The target is a GGDEF domain-containing protein from Niveibacterium.

Target sequence: MSSIDILTKTGSRSALSAELDRALRSARSEAPGFALVLADVTNFKRFNTHNPAALGDIVLIRLAECLKAVMGTRGRVYRVHGGMFGVILRGAGEAEAIAICTEILRATHNRITPPQAVHCGHHLCSGPVTVGVACGFALASPEHNTETLMREADMNLYEAKTAATERTAMPQASRPAE

Starting minibinder sequence: MVEIFGVKMKDPEYERFDKELKEVLFAIHDGKKPKISKKNKKILKEIVKKVEKKGGKAKKSSFYKLILRAARAIFKL

Folding the sequences together gives this model.
Amino acid sequence: MSSIDILTKTGSRSALSAELDRALRSARSEAPGFALVLADVTNFKRFNTHNPAALGDIVLIRLAECLKAVMGTRGRVYRVHGGMFGVILRGAGEAEAIAICTEILRATHNRITPPQAVHCGHHLCSGPVTVGVACGFALASPEHNTETLMREADMNLYEAKTAATERTAMPQASRPAE
Amino acid sequence: MVEIFGVKMKDPEYERFDKELKEVLFAIHDGKKPKISKKNKKILKEIVKKVEKKGGKAKKSSFYKLILRAARAIFKL
Repeated sequence: MSSIDILTKTGSRSALSAELDRALRSARSEAPGFALVLADVTNFKRFNTHNPAALGDIVLIRLAECLKAVMGTRGRVYRVHGGMFGVILRGAGEAEAIAICTEILRATHNRITPPQAVHCGHHLCSGPVTVGVACGFALASPEHNTETLMREADMNLYEAKTAATERTAMPQASRPAE
Repeated sequence: MVEIFGVKMKDPEYERFDKELKEVLFAIHDGKKPKISKKNKKILKEIVKKVEKKGGKAKKSSFYKLILRAARAIFKL
């Protein structure tokens, strides 16, 4: 409904969908194409389990600020849901999408976990519970609609996240108690 | 145990690999010479070899494309 995500002051999911629809129409009738890039907070569920909800909100705000700084005048940042954000790179191919992913990873490296999380003073915060960022992208094609382009970018992002998740599913007799 | 594109690593090994992969990508972005440990250089090579042999869905992964970018910079010296 709203075009703005109030917490992060980024575009909403509906605003992203509308802009993707416009970009797909442009890509079909005019070259060049564009890329959809998604960035998502890694370890966010564990972070939120160990920290007050307000610190989770700060993570999202910091990620949004980093993404806005990376994008500058190149485009708007959108919040898709939860810890996931999207950007649209017009006139962009694979090389440009890889470059933006690298910029995002660099801009967010050690910068979105709040200092308060490390030193919250609560005994359950005794170890550092940090968050990171994973990126995925999809290059728009004539066969895409908004839903299929979003799904492809999300699937590409999911591969990085699946690798992290597989660490906890080791099939061993000595698996530690949870 | 983490498995990436058919290459298995223990959790601490993956953490080091992920850190060094990012450092390589950052160096490339900055126009600097990338550096990587011998162990993770072998891992990059093995991942690229397996994905290029298999082809298909893995080659479309943006995670793989980041790995490939790093590998090209490391091995094309």

All structures and effects on binding described here are computed, with designs judged by a model's score for the interface rather than by measurement.

The first variant, D30A/L66V, ranks worse than the starting design. In the binder's first helix, Asp30 forms a salt bridge with the target's Arg106, which alanine cannot do. Binder Leu66, in the third helix, lightly brushes target Ile98, Cys101, Thr102 and Leu105, and valine has less reach. The variant cannot be placed confidently on the target, and either substitution could be responsible.

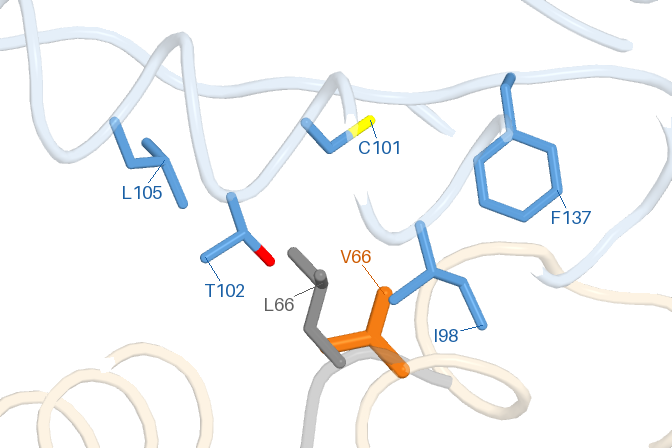
L66V is shown with target Ile98, Cys101, Thr102, Leu105 and Phe137, with the old side chain in gray, the new one in orange and the target's residues in blue. The close-ups each come from a single predicted structure, whose polar contacts are dashed; the text goes by what most predictions agree on, which may be fewer bonds.

With I4H/K57I/S61T, predicted binding is weaker. Histidine at binder strand position 4 rests against the target's Ala163 as isoleucine does, though it is a more polar partner for a methyl group. In the binder's loops, position 57 has no lasting contact either way, and Thr61 keeps serine's faint touch on target Asn156 but loses that on Glu159. These small differences do not clearly explain the result.

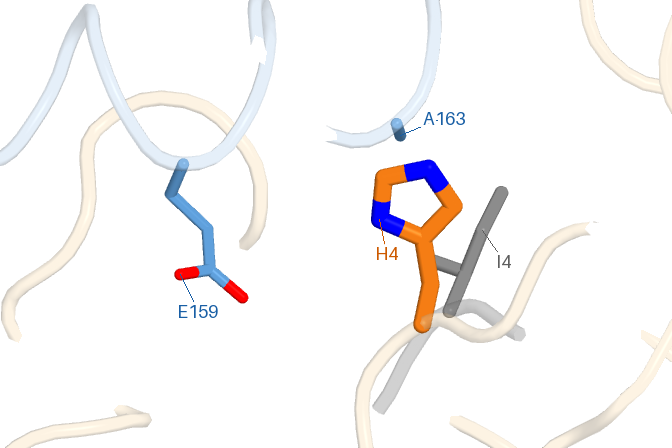
I4H is shown beside target Glu159 and Ala163.

E15Q/E52L/R69T is inferior to the starting design by the score. Neutral glutamine gives up the salt bridge between binder Glu15 and target Arg167, and binder Tyr14 loses its contact with that arginine too. In the third helix, the short Thr69 only grazes the target's Ile98, which Arg69 lies against. Position 52 stays clear of the target. The loosened hold on Arg167 is a plausible cause.

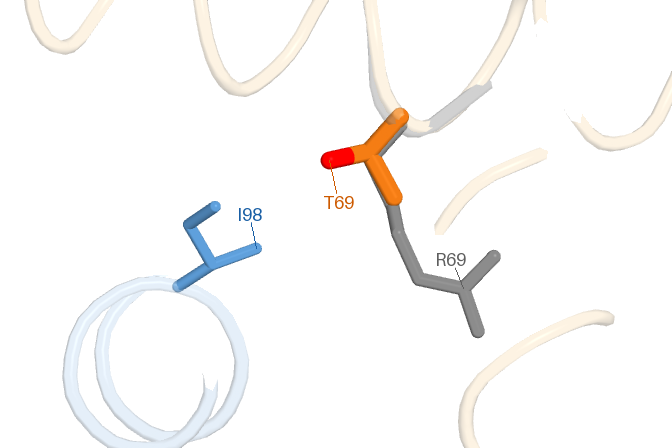
R69T is shown beside target Ile98.

Predicted affinity is far lower for E3I/F5L/L25E, which has no reliable binding pose. In the starting binder, the loop residue Phe5 lies against target Glu159, while Glu3 and Leu25 just skim target Glu166 and Thr102, respectively. Losing the broad ring may matter, as may putting a charge in place of a hydrophobic helix residue.

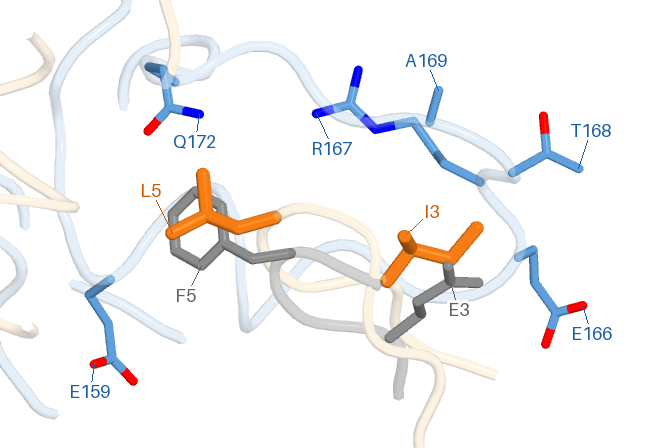
E3I and F5L are shown with target Glu159, Glu166, Arg167, Thr168, Ala169 and Gln172.

D11L/F63Y/K65R ranks worse. Leucine loses binder Asp11's slight contact with target Arg167, along with the complementary charge. In the third helix, Tyr63 keeps phenylalanine's contact with target Ala160 and also reaches Ala163. Arg65, like lysine, lies along target Glu94, Ile98 and Phe137 and forms a salt bridge with Glu94. With so much preserved, the contacts give no clear reason for the decline.

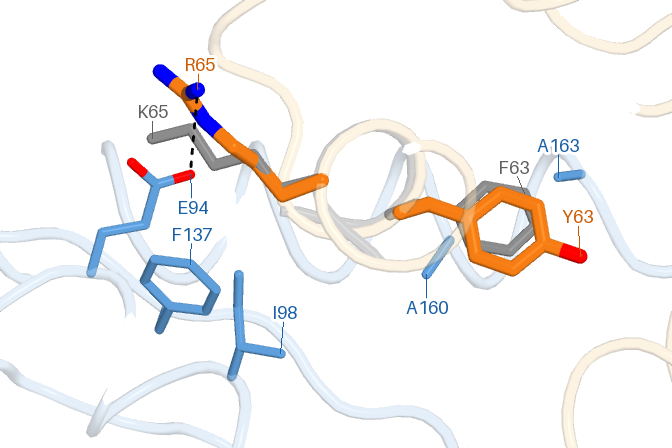
K65R and F63Y are shown with target Glu94, Ile98, Phe137, Ala160 and Ala163.

For E3N/I4L, predicted binding is stronger. Both positions lie in the binder's first strand, where Glu3 grazes target Glu166 and Ile4 rests on target Ala163. Neither replacement keeps a steady contact, so new interactions at these positions do not explain the gain. This variant becomes the best design so far, and both substitutions carry forward.

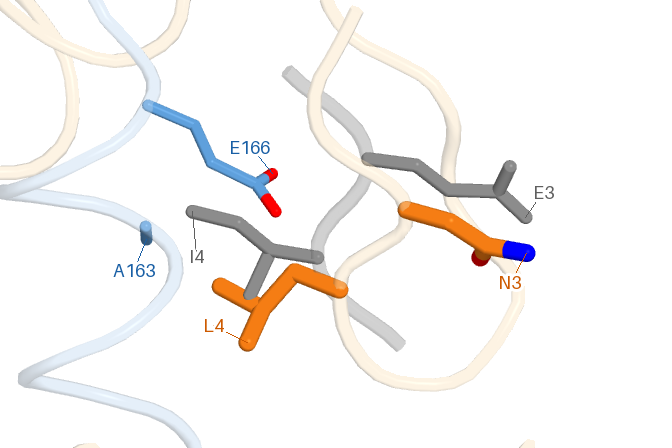
I4L and E3N are shown beside target Ala163 and Glu166.

D30Y/F63M is far inferior to the best design so far by the score. Tyrosine removes the charge that pairs binder Asp30 with target Arg106, and flexible methionine replaces the ring lying against target Glu159 and Ala160. As with D30A, the pose becomes uncertain. This suggests that the salt bridge matters, although neither replacement of Asp30 comes alone.

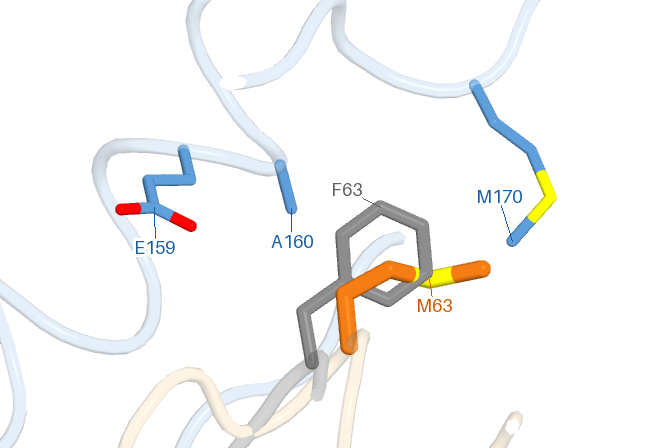
F63M is shown with target Glu159, Ala160 and Met170.

D11W/K65M ranks far worse and yields no trustworthy pose. In the best design so far, binder Asp11 sits against target Arg167, and tryptophan is both much bulkier and uncharged. Methionine could imitate the hydrocarbon stem of binder Lys65 along target Ile98 and Phe137, but not its salt bridge with Glu94. Either lost charge may contribute.

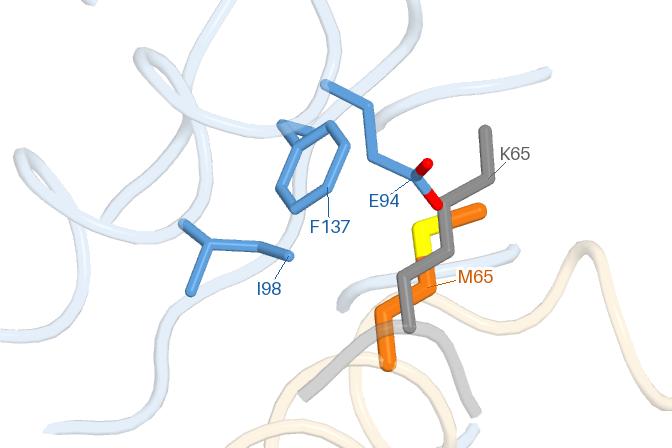
K65M is shown with target Glu94, Ile98 and Phe137.

Y14E/K57R/K65F has far lower predicted affinity, again without a dependable pose. Glutamate replaces the ring of binder Tyr14, which covers target Ala163, with a charge poorly suited to that nonpolar spot. K57R is a conservative change at a residue that only brushes target Met155. Phenylalanine at binder position 65 cannot pair with target Glu94, adding to the suspicion that this site needs a positive charge.

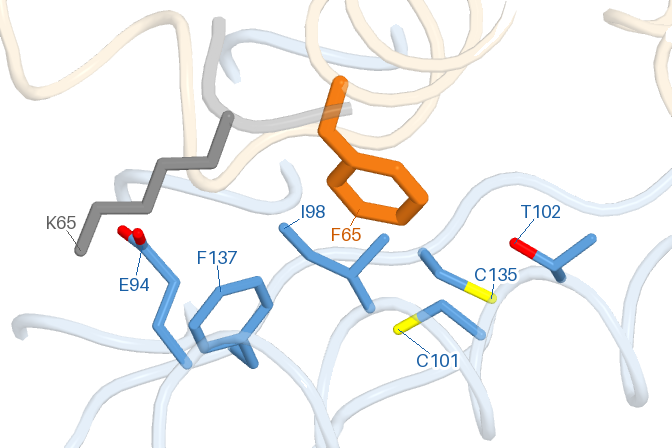
K65F is shown with target Glu94, Ile98, Cys101, Thr102, Cys135 and Phe137.

Predicted binding weakens with E15Q/K49E. Binder Glu15 lies against target Arg167, whereas Gln15 has no lasting contact. Position 49, in the second helix, is away from the target in both designs. Elsewhere, binder Val2 lets go of target Ala163, and binder Phe5 and Phe63 let go of Glu159. Both variants containing E15Q lose neighboring contacts, suggesting that the glutamate helps seat the binder on this target helix.

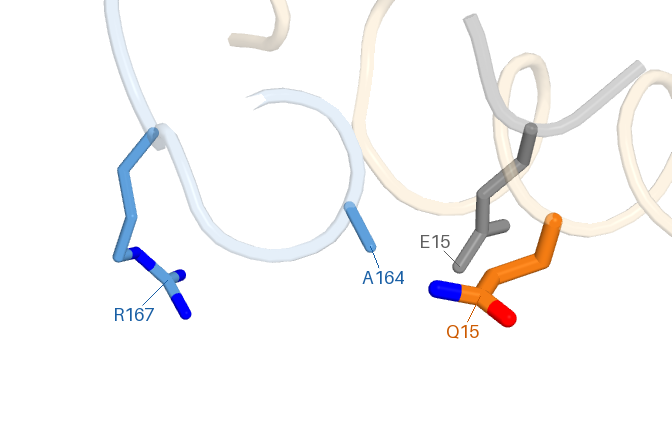
E15Q is shown beside target Ala164 and Arg167.

F5W/L25V/L66I ranks far worse, and its placement on the target is uncertain. Tryptophan enlarges the binder ring that meets target Glu159. Binder Leu25 and Leu66, which both graze target Thr102, become β-branched residues that generally suit helices less well. Crowding at position 5 or less stable helices could explain the result, even though every substitution stays hydrophobic.

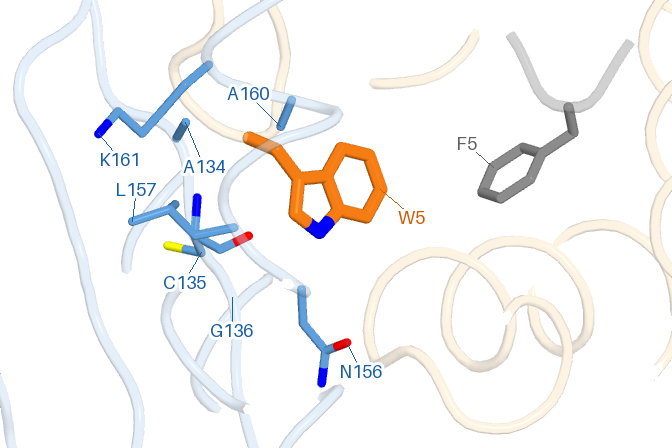
F5W, with the variant laid onto the earlier design's pose, is shown with target Ala134, Cys135, Gly136, Asn156, Leu157, Ala160 and Lys161.

F63L/R69T is superior by the score. Binder Leu63 keeps the contacts with target Glu159 and Ala160 using a smaller side chain, while Thr69 touches target Ile98 more lightly than arginine does. Elsewhere, binder Val2 gains contact with target Arg167, Asn3 forms a backbone hydrogen bond with target Glu166, and Phe26 trades target His109 for Thr102. The binder may be settling into a better fit, though neither substitution can be credited alone. Both carry forward in the new best design so far.

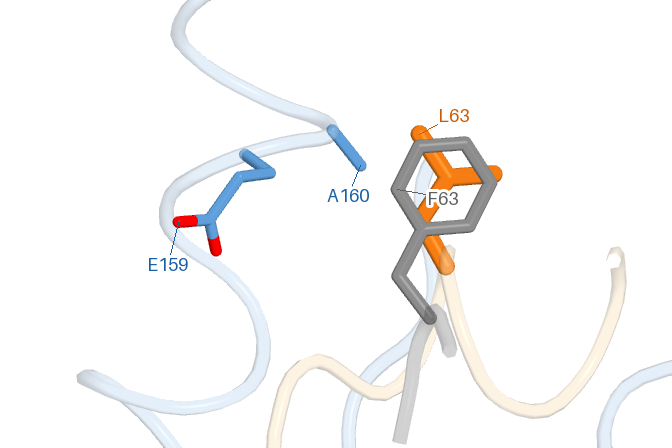
F63L is shown beside target Glu159 and Ala160.

With N3E/I28V, predicted affinity is far lower. Restoring glutamate at binder position 3 loses the backbone hydrogen bond with target Glu166, and binder Ser61 loses a hydrogen bond to target Glu159. Position 28, in the first helix, has no steady target contact with either side chain. The lost bonds may contribute, but they do not readily account for so large a drop.

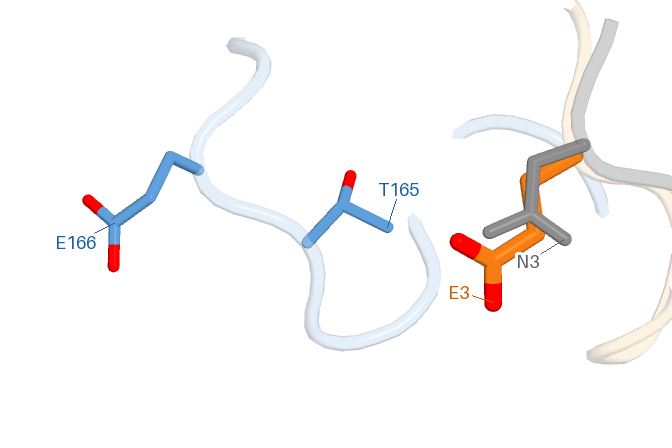
N3E is shown beside target Thr165 and Glu166.

N3E/K22L/R72K ranks worse. Leucine at position 22, in the binder's first helix, makes fuller contact with target Leu105 than lysine does, and position 72 stays off the interface. However, the backbone hydrogen bond to target Glu166 is again missing, and binder Asp11 loses contact with target Arg167. An added hydrophobic contact does not guarantee a better design.

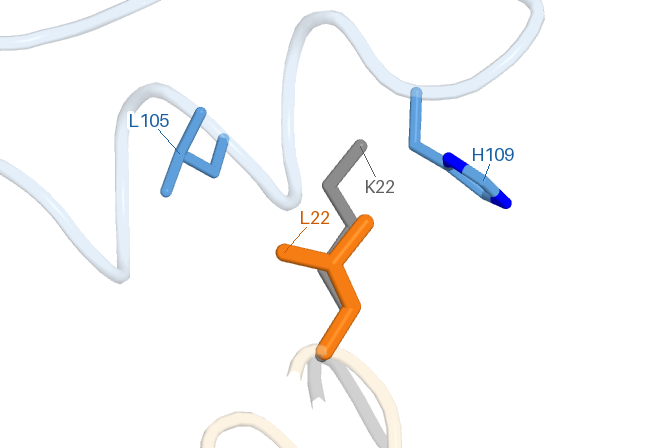
K22L is shown beside target Leu105 and His109.

Predicted binding is far weaker for K22L/H29R. In the best design so far, binder His29 lies against target Thr102 and Glu103 and hydrogen-bonds to the latter. Arginine could in principle pair with that glutamate, just as Leu22 could meet target Leu105. The variant has no convincing pose, however, so neither contact can be confirmed and the cause remains unclear.

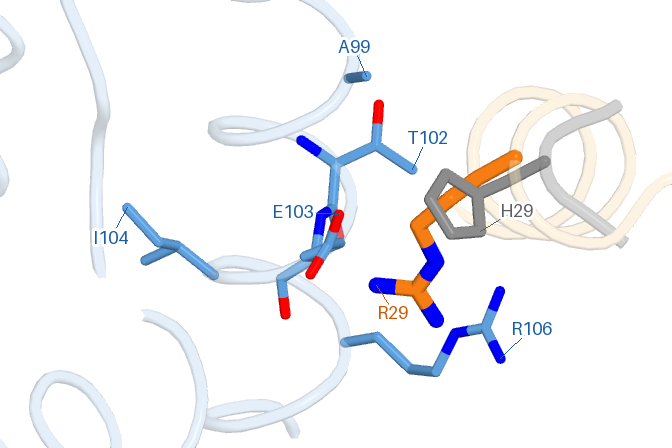
H29R, with the variant laid onto the earlier design's pose, is shown with target Ala99, Thr102, Glu103, Ile104 and Arg106.

N3E/I28V/H29R ranks better. Binder Arg29 extends along target Ala99 and Thr102 and replaces histidine's hydrogen bond to Glu103 with a salt bridge. Binder Glu3 only skims target Glu166, and Val28 stays off the interface. Binder Glu15 and Lys22 gain contacts with target Arg167 and Leu105, respectively, while Phe26 loses a backbone hydrogen bond to target Arg106. Because N3E/I28V alone ranks far worse, H29R makes the difference here, plausibly through its charge pairing. Its poor showing alongside K22L indicates that the benefit depends on the surrounding sequence. All three substitutions are kept.

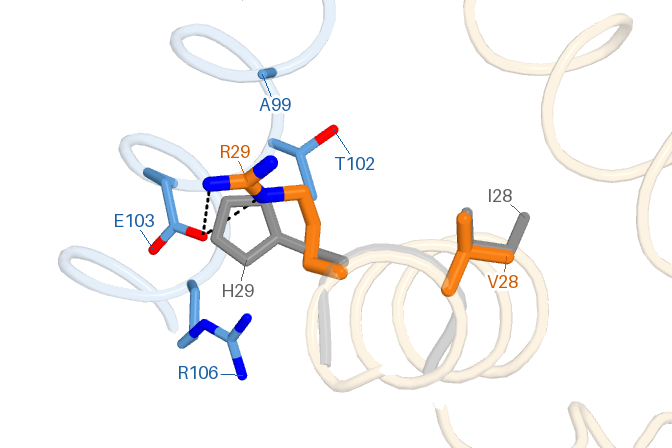
H29R and I28V are shown with target Ala99, Thr102, Glu103 and Arg106.

This last variant is the best design overall. It carries I4L/I28V/H29R/F63L/R69T, with position 3 back at its original glutamate. It has a confidently modelled interface and ranks far better than the starting design.

Final sequence: MVELFGVKMKDPEYERFDKELKEVLFAVRDGKKPKISKKNKKILKEIVKKVEKKGGKAKKSSLYKLILTAARAIFKL

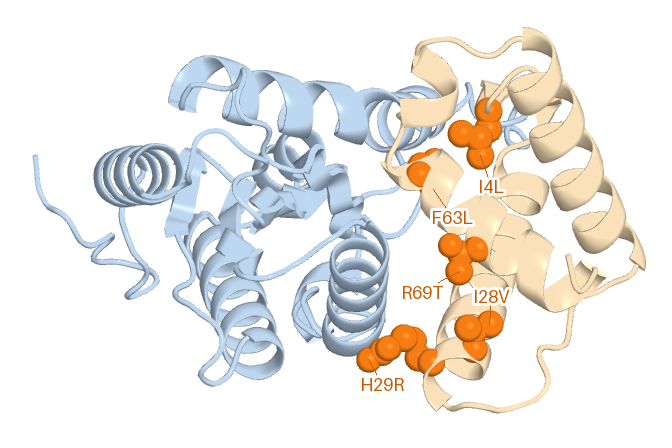
The whole final complex is shown with the target in pale blue, the binder in pale orange and the side chains that differ from the start as orange spheres.

For this target, the predictions favor complementary charges spread across two of its helices. Binder Lys65 pairs with target Glu94, Arg29 with Glu103 and Asp30 with Arg106, while Glu15, supported by Asp11, engages Arg167. The long stems of Lys65 and Arg29 also suit the nonpolar surface around target Ile98 and Ala99.

Among these charges, the predictions favor hydrophobic side chains on the binder: Phe26 against target Thr102, Leu105 and Arg106, Val2 and Tyr14 over Ala163 and Arg167, Phe5 against Glu159, and a moderately sized Leu63 at Glu159 and Ala160. Small polar residues complete the fit, with binder Ser61 hydrogen-bonding to target Glu159 and Ser62 to the backbones of Phe137 and Asn156.

The predictions disfavor variants that remove the charge at binder positions 11, 15, 22, 30 or 65, or that replace Phe5, Tyr14, Leu25 or Leu66. Since these substitutions all come in combinations, they are best read as cautions rather than proven individual effects.